Q: What is the target, and where is its site?

A: It is a DUF3783 domain-containing protein from core chlorophytes, possibly just one domain of it. The site spans loops, parts of helices and a little strand, mixing acidic and hydrophobic side chains.

Q: Here is the target: MVRIDTDSSGGLGGTTENVFGPLAVLVVGFLPEEYQAFRAMMVDIEADMVKVVPCSKALLAGSLQQAMESEYPQYEQPPLGQRRALFLSGMYGSEVVELIAAYREAGLPPCAFAAAVPNNWQRNVKELSEAVWRDHAAMMAKQQQQPGGIEDSY

And here is the starting antibody Fv: VH: QVQLVQSGAEVKKPGASVKVSCRASGYTFSIAAFSWVRQAPGQGLEWMGWINQRNDETDYSQKLQGRVTMTTDTSTNTVYMELRTLQSDDTAVYYCARDRTEYDGGIYTYDIDVWGQGTTVTVSS VL: DVVMTQSPLSLPVTLGQPASISCRSSQSLLLSNGNIMLNWFQQGPGQSPRRLIYKVSNRASGVPDRFSGSGSGTDFTLKISRVEAEDVGVYYCMQRRGRRATFGGGTKVEIK

This is the structural model for those sequences.
């Protein structure tokens, strides 16, 4: 599984190399207003050709591939307690960086970011979402242990 | 801002081939698909085909199917249109155009919004 | 293929007067998402085309408000409320039901 570290550009592919998967983003755990705001952000950055897949209960039970290849995804409110995650597919590294930066500039609520890769393509979406969220939460906990007045190094 | 810059004018003999390039510049997330449109002297616009440079998927007009090939070079953000077995009625200005793709309401829609400067191809013996 | 028919082919107009261009499609351009995919382009003498109107009635950026589009699933109209000298050129409608586009034959607008 490849979690995207939003505080660094490490682990991202090159800007011109082959990318994995269809040009799509799987949206997990977003409430209706959050989902609409994310859609608006994608239009604002001219990423409207990217397929936006809202993750239903049915898609949570399936593989990442099944979710990313859904043809007519309909928004369904997420299950209670489902954490926010975005799975990014088919994007160059520079596009991933742009999307994450625009996400933050739009003031959208915190979420975990992950890339679709061969190793996770057949993995269960619910399991992946939980794993990515644990890594995200661990990173956020480390940052909060360094109060804003302490800008110490690494 | 997006710009589409095409290769220069060409003069060809009947039976030859021509390959026109179109380089997109400017930093945008959405540049991945293009249409090619030609215009014979004194005539209207004729859509030739479409290409998605991310997956190399193409769709050609029925009239030109078998004579046209569109290709891409993603490292230079360039698309190409090659027309083979040229005849005198292929004399035209050839345009590339950005073809924005939107996924909305469960379907893809398409919208030509930026045009290149055009490339004049003259076919004469 | 969807056939697009424009009329008139030639439209001589007097400066300051309105102009109206008609476009008809052989099939409805209404898609399942509620969008009607009909665009208008303007091509000045010796120039590349530029987008005027998209999705029937939306003006592209920088297009003066004297240009307006209207229509239904098969019948469409481009109007210029008061023609100016810079409006000379050829106007094209284009359908976009899908990946394959079709243009109308064009309408040449010229000043009397």
């Amino acid at each position: 599984m490849v979690r995207i570290d939003t505080d660094s550009s490490g682990g991202l592919g090159g800007t011109t190399e082959n990318v994995f998967g269809p040009l799509a983003v799987l949206v997990v755990g977003f409430l209706p207003e959050e989902y609409q705001a994310f859609r608006a952000m994608m239009v604002d950055i001219e990423a409207d050709m990217v397929k936006v897949v809202p993750c239903s209960k049915a898609l949570l039970a399936g593989s990442l591939q099944q979710a990313m290849e859904s043809e007519y995804p309909q928004y369904e409110q997420p299950p209670l307690g489902q954490r926010r995650a975005l799975f990014l597919s088919g994007m160059y590294g520079s596009e991933v960086v742009e999307l994450i930066a625009a996400y933050r500039e739009a003031g959208l609520p915190p979420c975990a970011f992950a890339a679709a890769v061969p190793n996770n393509w057949q993995r269960n979406v619910k399991e992946l979402s939980e794993a990515v969220w644990r890594d995200h939460a661990a990173m956020m906990a480390k940052q909060q242990q360094q109060p804003g007045g302490i800008e110490d190094s690494y | 801002q997006v710009q589409l810059v095409q290769s220069g004018a060409e003069v060809k003999k009947p039976g030859a081939s021509v390959k026109v390039s179109c380089r997109a510049s400017g930093y945008t997330f959405s540049i991945a698909a293009f249409s090619w449109v030609r215009q014979a002297p004194g005539q209207g616009l004729e859509w030739m085909g479409w290409i998605n440079q991310r997956n190399d998927e193409t769709d050609y007009s029925q009239k030109l199917q078998g004579r046209v090939t569109m290709t891409t070079d993603t490292s230079t953000n360039t698309v190409y249109m090659e027309l083979r077995t040229l005849q005198s009625d292929d004399t035209a200005v050839y345009y590339c155009a950005r073809d924005r793709t939107e996924y909305d309401g469960g379907i893809y829609t398409y919208d030509i919004d930026v045009w290149g400067q055009g490339t004049t191809v003259t076919v004469s013996s | 293929d969807v056939v697009m028919t424009q009329s008139p082919l030639s439209l001589p107009v007097t400066l300051g007067q309105p102009a109206s261009i008609s476009c008809r499609s052989s099939q409805s351009l209404l898609l399942s998402n509620g969008n009607i995919m009909l665009n208008w382009f303007q091509q000045g003498p010796g120039q590349s085309p530029r987008r005027l109107i998209y999705k029937v009635s939306n003006r592209a950026s920088g297009v003066p408000d004297r240009f307006s589009g209207s229509g239904s699933g098969t019948d469409f109209t481009l109007k210029i409320s008061r023609v100016e000298a810079e409006d000379v050129g050829v106007y094209y409608c284009m359908q976009r039901r899908g990946r394959r586009a079709t243009f109308g034959g064009g309408t040449k607008v010229e000043i009397k």

How should I read what follows?

A: Every structure and binding effect here is computed, and none is measured. H: and L: mark the antibody's heavy and light chains, each numbered sequentially, and unprefixed residues are the target's.

Q: What comes of H:arginine 100 to leucine with H:glycine 106 to aspartate, in CDR-H3?

A: Predicted binding is reduced, so the start remains the running best. Neither design has a reliable pose, so contacts cannot say why.

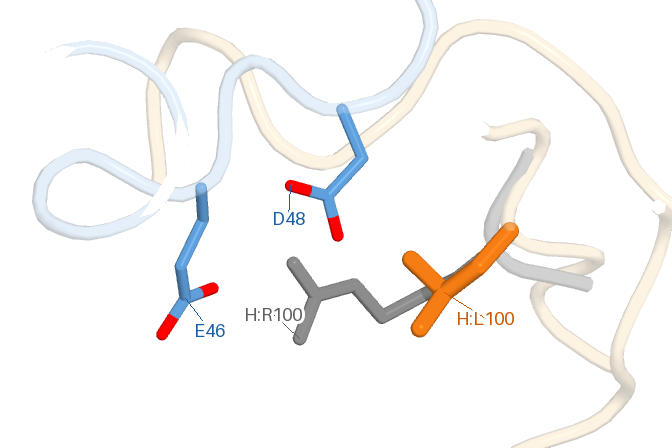
H:arginine 100 to leucine near Glu46 and Asp48, with the old side chain gray, the new one orange and target residues blue. These views use one predicted model apiece and draw its polar contacts as dashes; a bond that most other predictions lack is treated as absent in the text.

Q: And H:tyrosine 103 to phenylalanine with H:aspartate 104 to serine, in the same loop?

A: Predicted affinity is about the same, and the pose stays uncertain. Neither replacement is kept.

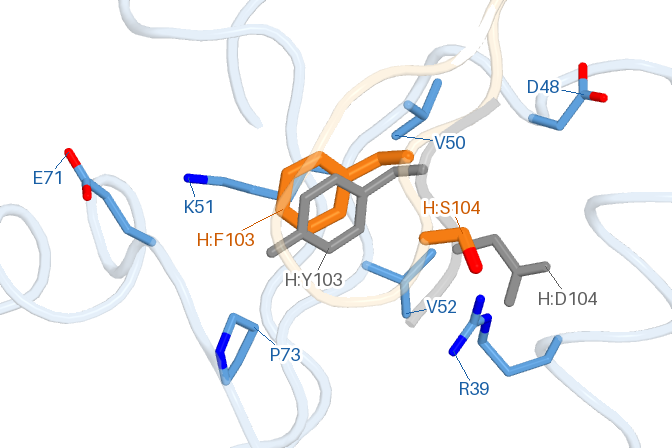
H:tyrosine 103 to phenylalanine and H:aspartate 104 to serine, with target residues including Asp48, Lys51 and Glu71.

Q: What about H:arginine 54 to leucine in CDR-H2, with H:threonine 101 to valine in CDR-H3?

A: This variant is expected to be a weaker binder and is dropped. Both replacements remove polar groups, but there is still no dependable pose to interpret.

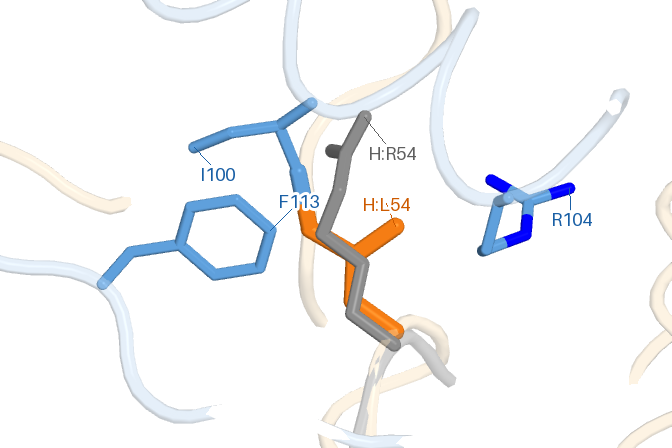
H:arginine 54 to leucine near Ile100, Arg104 and Phe113, with the old binder laid onto the new pose.

Q: How does H:threonine 101 to serine fare with H:glutamate 102 to glutamine?

A: The pair is predicted to improve binding and becomes the running best. A credible pose emerges: H:Ser101 hydrogen-bonds to Met49, backbone to backbone, while H:Gln102 rests against Asp48 and hydrogen-bonds to it. Trading a negative charge for an amide plausibly relieves repulsion from Asp48, though this round cannot separate the replacements.

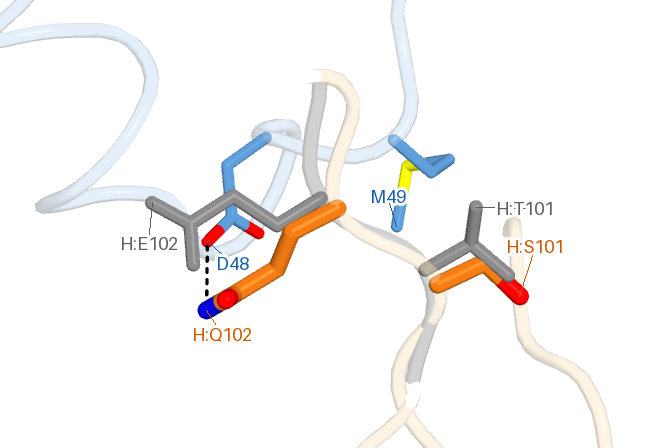
H:threonine 101 to serine and H:glutamate 102 to glutamine, beside Asp48 and Met49.

Q: What does H:tyrosine 27 to arginine do in CDR-H1?

A: The design is predicted to bind much more tightly, and this replacement is carried forward. The tyrosine only grazes Glu46, whereas the arginine lies against Ile45. Elsewhere, H:Thr28 now meets Glu95, H:Ser30 hydrogen-bonds to Glu46, and H:Arg54 gains a backbone hydrogen bond with Tyr92. A long, positive side chain probably suits this acidic surface and helps its neighbours settle.

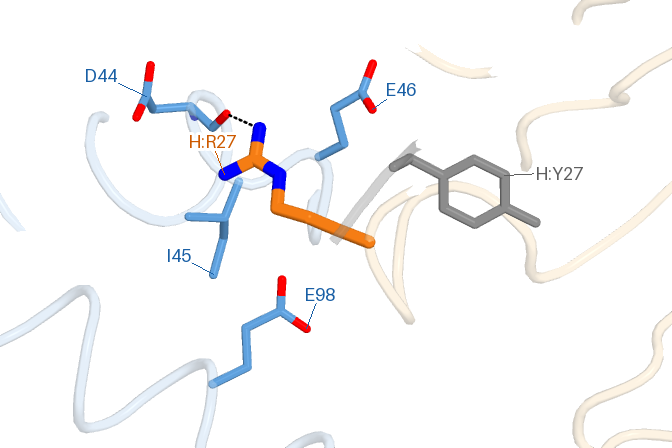
H:tyrosine 27 to arginine, with Asp44, Ile45, Glu46 and Glu98.

Q: Suppose a round combines H:arginine 27 to phenylalanine with H:arginine 54 to valine?

A: Predicted affinity is far lower, and the running best stands. The pose becomes unreliable. Before the change, H:Arg27 lies against Ile45, while H:Arg54 touches Leu23, hydrogen-bonds with Gly90 and Tyr92, and forms a salt bridge with Glu95. Hydrophobic side chains cannot supply that charge pairing, but each replacement's share is unknown.

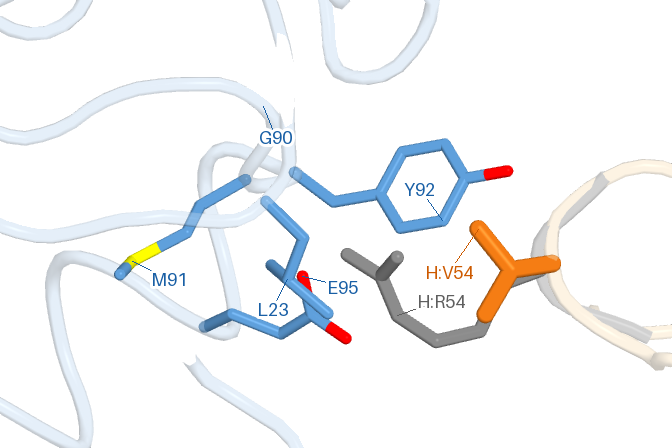
H:arginine 54 to valine near Leu23, Gly90, Tyr92 and Glu95, with the variant laid onto the earlier pose.

Q: And H:phenylalanine 29 to methionine in CDR-H1, with H:serine 101 to aspartate?

A: Together they are predicted to impair binding, so both are discarded. The phenylalanine nestles among Ile45, Ala47, Met49, Val50 and Glu95; methionine keeps only Ala47 and Glu95. H:Asp101 leans on Met49, which the serine merely brushes, but brings negative charge near Asp48. Poorer filling, repulsion or both could be responsible.

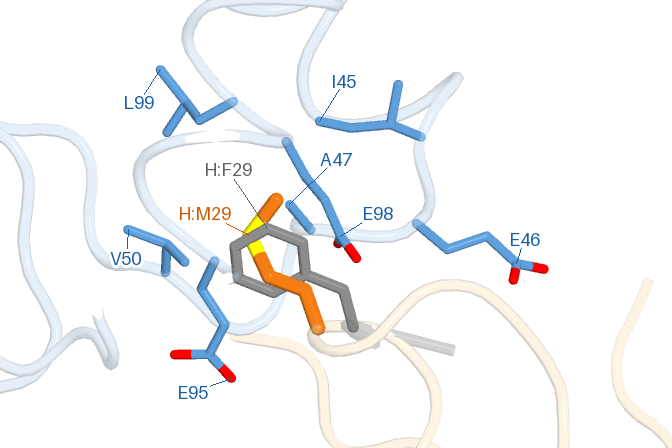
H:phenylalanine 29 to methionine, with target residues including Ile45, Ala47, Val50 and Glu95.

Q: What follows from H:serine 30 to histidine with H:serine 101 to glycine?

A: The variant is predicted to bind more weakly and is set aside. Histidine gives up the serine's hydrogen bond to Glu46 and sits against Tyr92 and Glu95, while position 101 still only skims Asp48 and Met49. H:Arg100 gains a hydrogen bond to the Val43 backbone, but H:Thr28 loses Glu95, H:Phe29 loses Met49, and H:Arg54 loses its bond with Tyr92. The bulkier histidine may unsettle CDR-H1, or glycine may loosen CDR-H3.

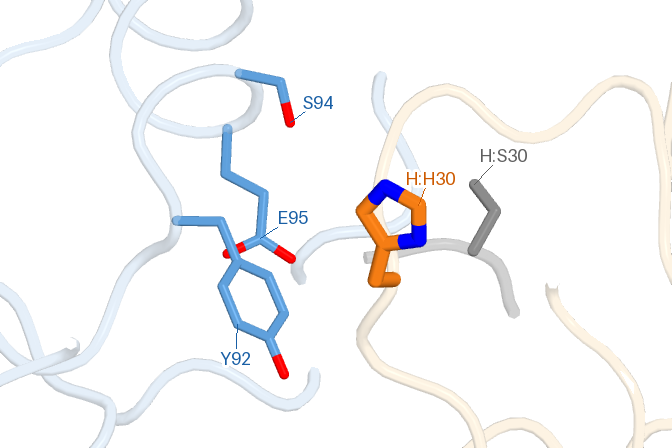
H:serine 30 to histidine near Tyr92, Ser94 and Glu95, with the old binder laid onto the new pose.

Q: How about H:arginine 54 to asparagine with H:tyrosine 103 to asparagine?

A: Predicted binding is sharply reduced, and neither is kept. The pose shifts. H:Asn54 touches Tyr92 and hydrogen-bonds to Ser94, without the Glu95 salt bridge. The tyrosine's backbone bond with Asp48 and packing against Met49 and Lys51 give way to a contact with Gly21. H:Arg100 loses Glu46 and H:Gln102 loses its bond to Asp48. New CDR-H1 contacts, including a salt bridge from H:Arg27 to Glu98, apparently do not compensate.

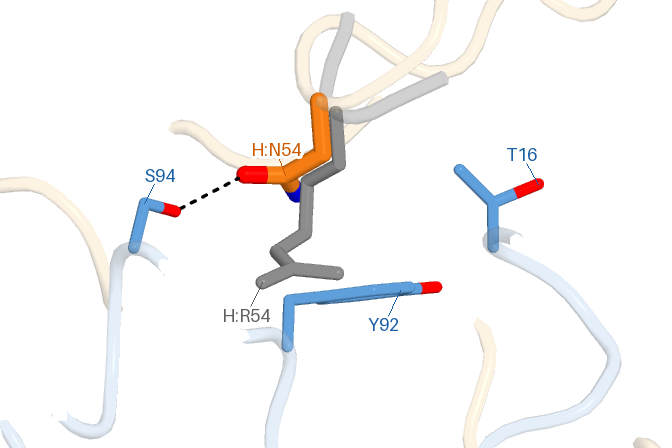
H:arginine 54 to asparagine near Thr16, Tyr92 and Ser94, with the old binder laid onto the new pose.

Q: What happens with H:threonine 28 to leucine and H:tyrosine 103 to tryptophan?

A: Predicted binding is essentially unchanged, so the running best stays. Leucine keeps Glu95 and adds Tyr92; tryptophan keeps the Asp48 backbone bond and Lys51 but leaves Met49. H:Arg27 pairs with Glu98 and H:Ala32 reaches Met49, while H:Phe29 loses Met49 and H:Arg54 loses its Tyr92 bond. Gains and losses seem to cancel.

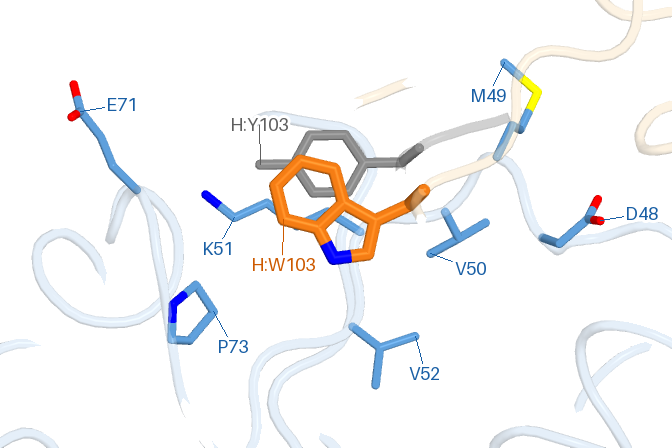
H:tyrosine 103 to tryptophan, with target residues including Asp48, Met49, Lys51 and Glu71.

Q: And H:asparagine 52 to serine in CDR-H2, with H:serine 101 to threonine?

A: This is expected to be a stronger binder and becomes the running best. Position 52 has no lasting target contact either way. Where serine brushes Met49, the restored threonine packs against it and makes a backbone-to-backbone hydrogen bond, although H:Tyr108 loses its own hold on Met49. The extra methyl group may steady the loop, but an indirect effect from H:Ser52 remains possible.

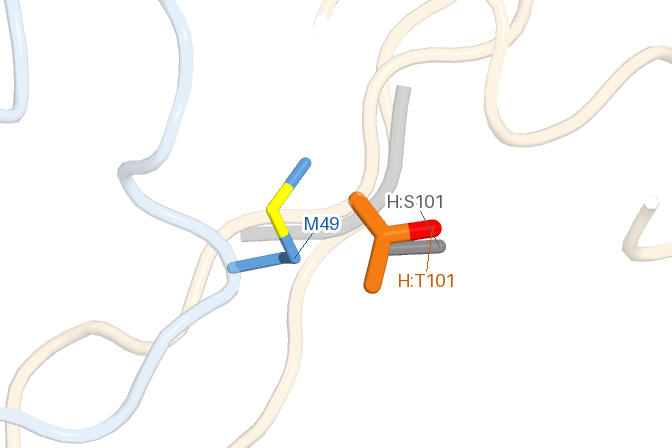
H:serine 101 to threonine, beside Met49.

Q: What does H:glutamate 57 to lysine do in CDR-H2?

A: Predicted affinity holds about level, and it is not adopted. Neither side chain steadily touches the target, so the reversed charge probably finds no partner.

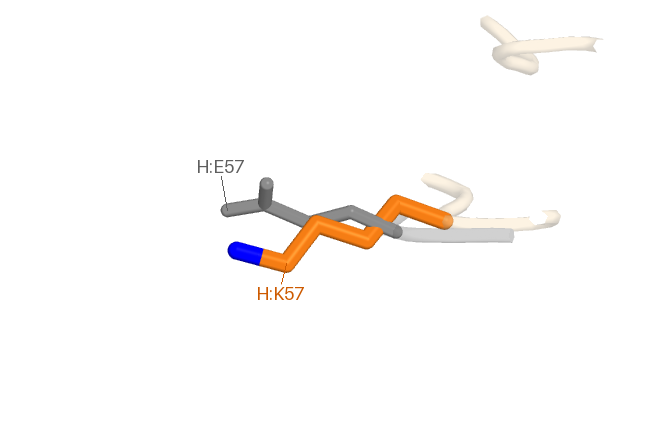
H:glutamate 57 to lysine, with no target residue close enough to draw.

Q: And H:glutamine 53 to threonine in CDR-H2, with L:asparagine 35 to lysine in CDR-L1?

A: The pair is predicted to leave binding much as it is, and is not kept. Neither position engages the target consistently, before or after.

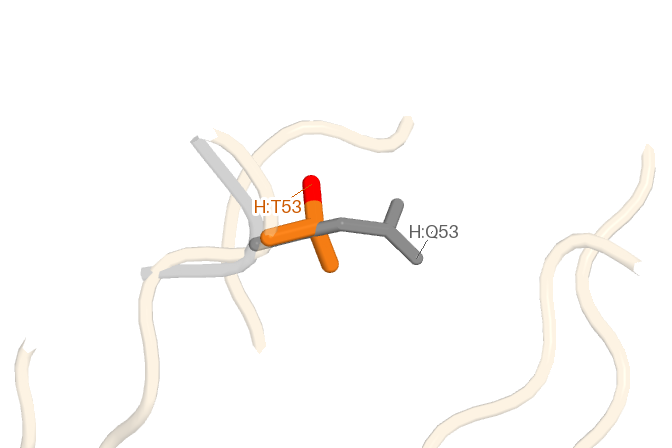
H:glutamine 53 to threonine, with no target residue in range.

Q: What about L:arginine 99 to threonine in CDR-L3?

A: Predicted binding is about the same, so the running best stands. Neither residue makes a persistent target contact.

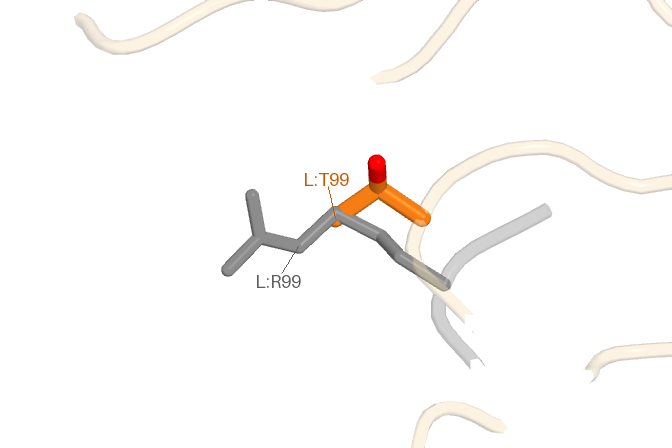
L:arginine 99 to threonine, with no target residue nearby.

Q: Which design is best overall?

A: The one carrying H:Arg27, H:Ser52 and H:Gln102, with H:Thr101 as at the start: VH: QVQLVQSGAEVKKPGASVKVSCRASGRTFSIAAFSWVRQAPGQGLEWMGWISQRNDETDYSQKLQGRVTMTTDTSTNTVYMELRTLQSDDTAVYYCARDRTQYDGGIYTYDIDVWGQGTTVTVSS VL: DVVMTQSPLSLPVTLGQPASISCRSSQSLLLSNGNIMLNWFQQGPGQSPRRLIYKVSNRASGVPDRFSGSGSGTDFTLKISRVEAEDVGVYYCMQRRGRRATFGGGTKVEIK

It is predicted to bind far more tightly than the starting antibody, through a confidently modelled heavy-chain interface.

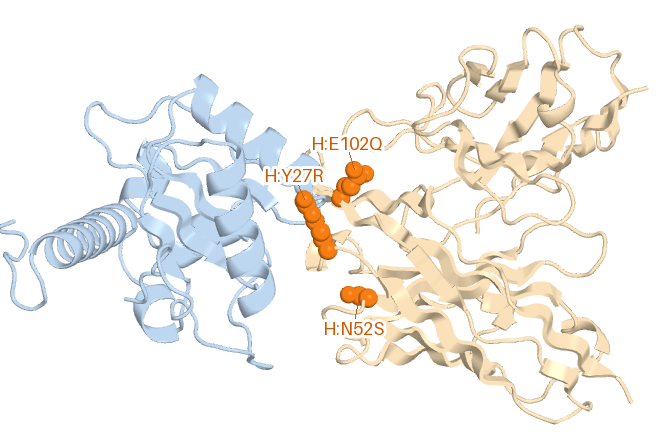
The final complex, with the target pale blue, the binder pale orange and side chains that differ from the start as orange spheres.

Q: So what does this target want from a binder?

A: The predictions favor positive charge facing its acidic residues: H:Arg54 at Glu95, H:Arg98 at Glu46, H:Arg100 at Glu46 and Asp48, and H:Arg27 lying along Ile45 and Glu98. They favor an aromatic H:Phe29 against Ile45, Ala47 and Met49, and a small hydroxyl at H:Ser30 for Glu46. In CDR-H3, H:Thr101 and an aromatic residue at H:103 pair their backbones with Met49 and Asp48, with neutral, polar H:Gln102 between them.

They argue against removing the interface arginines, shrinking those aromatics or placing acids near Asp48, though this evidence comes mostly from paired replacements. H:Asp113 still sits near Glu46, a possible repulsion left untested. Added positive charge away from the interface brings no predicted gain.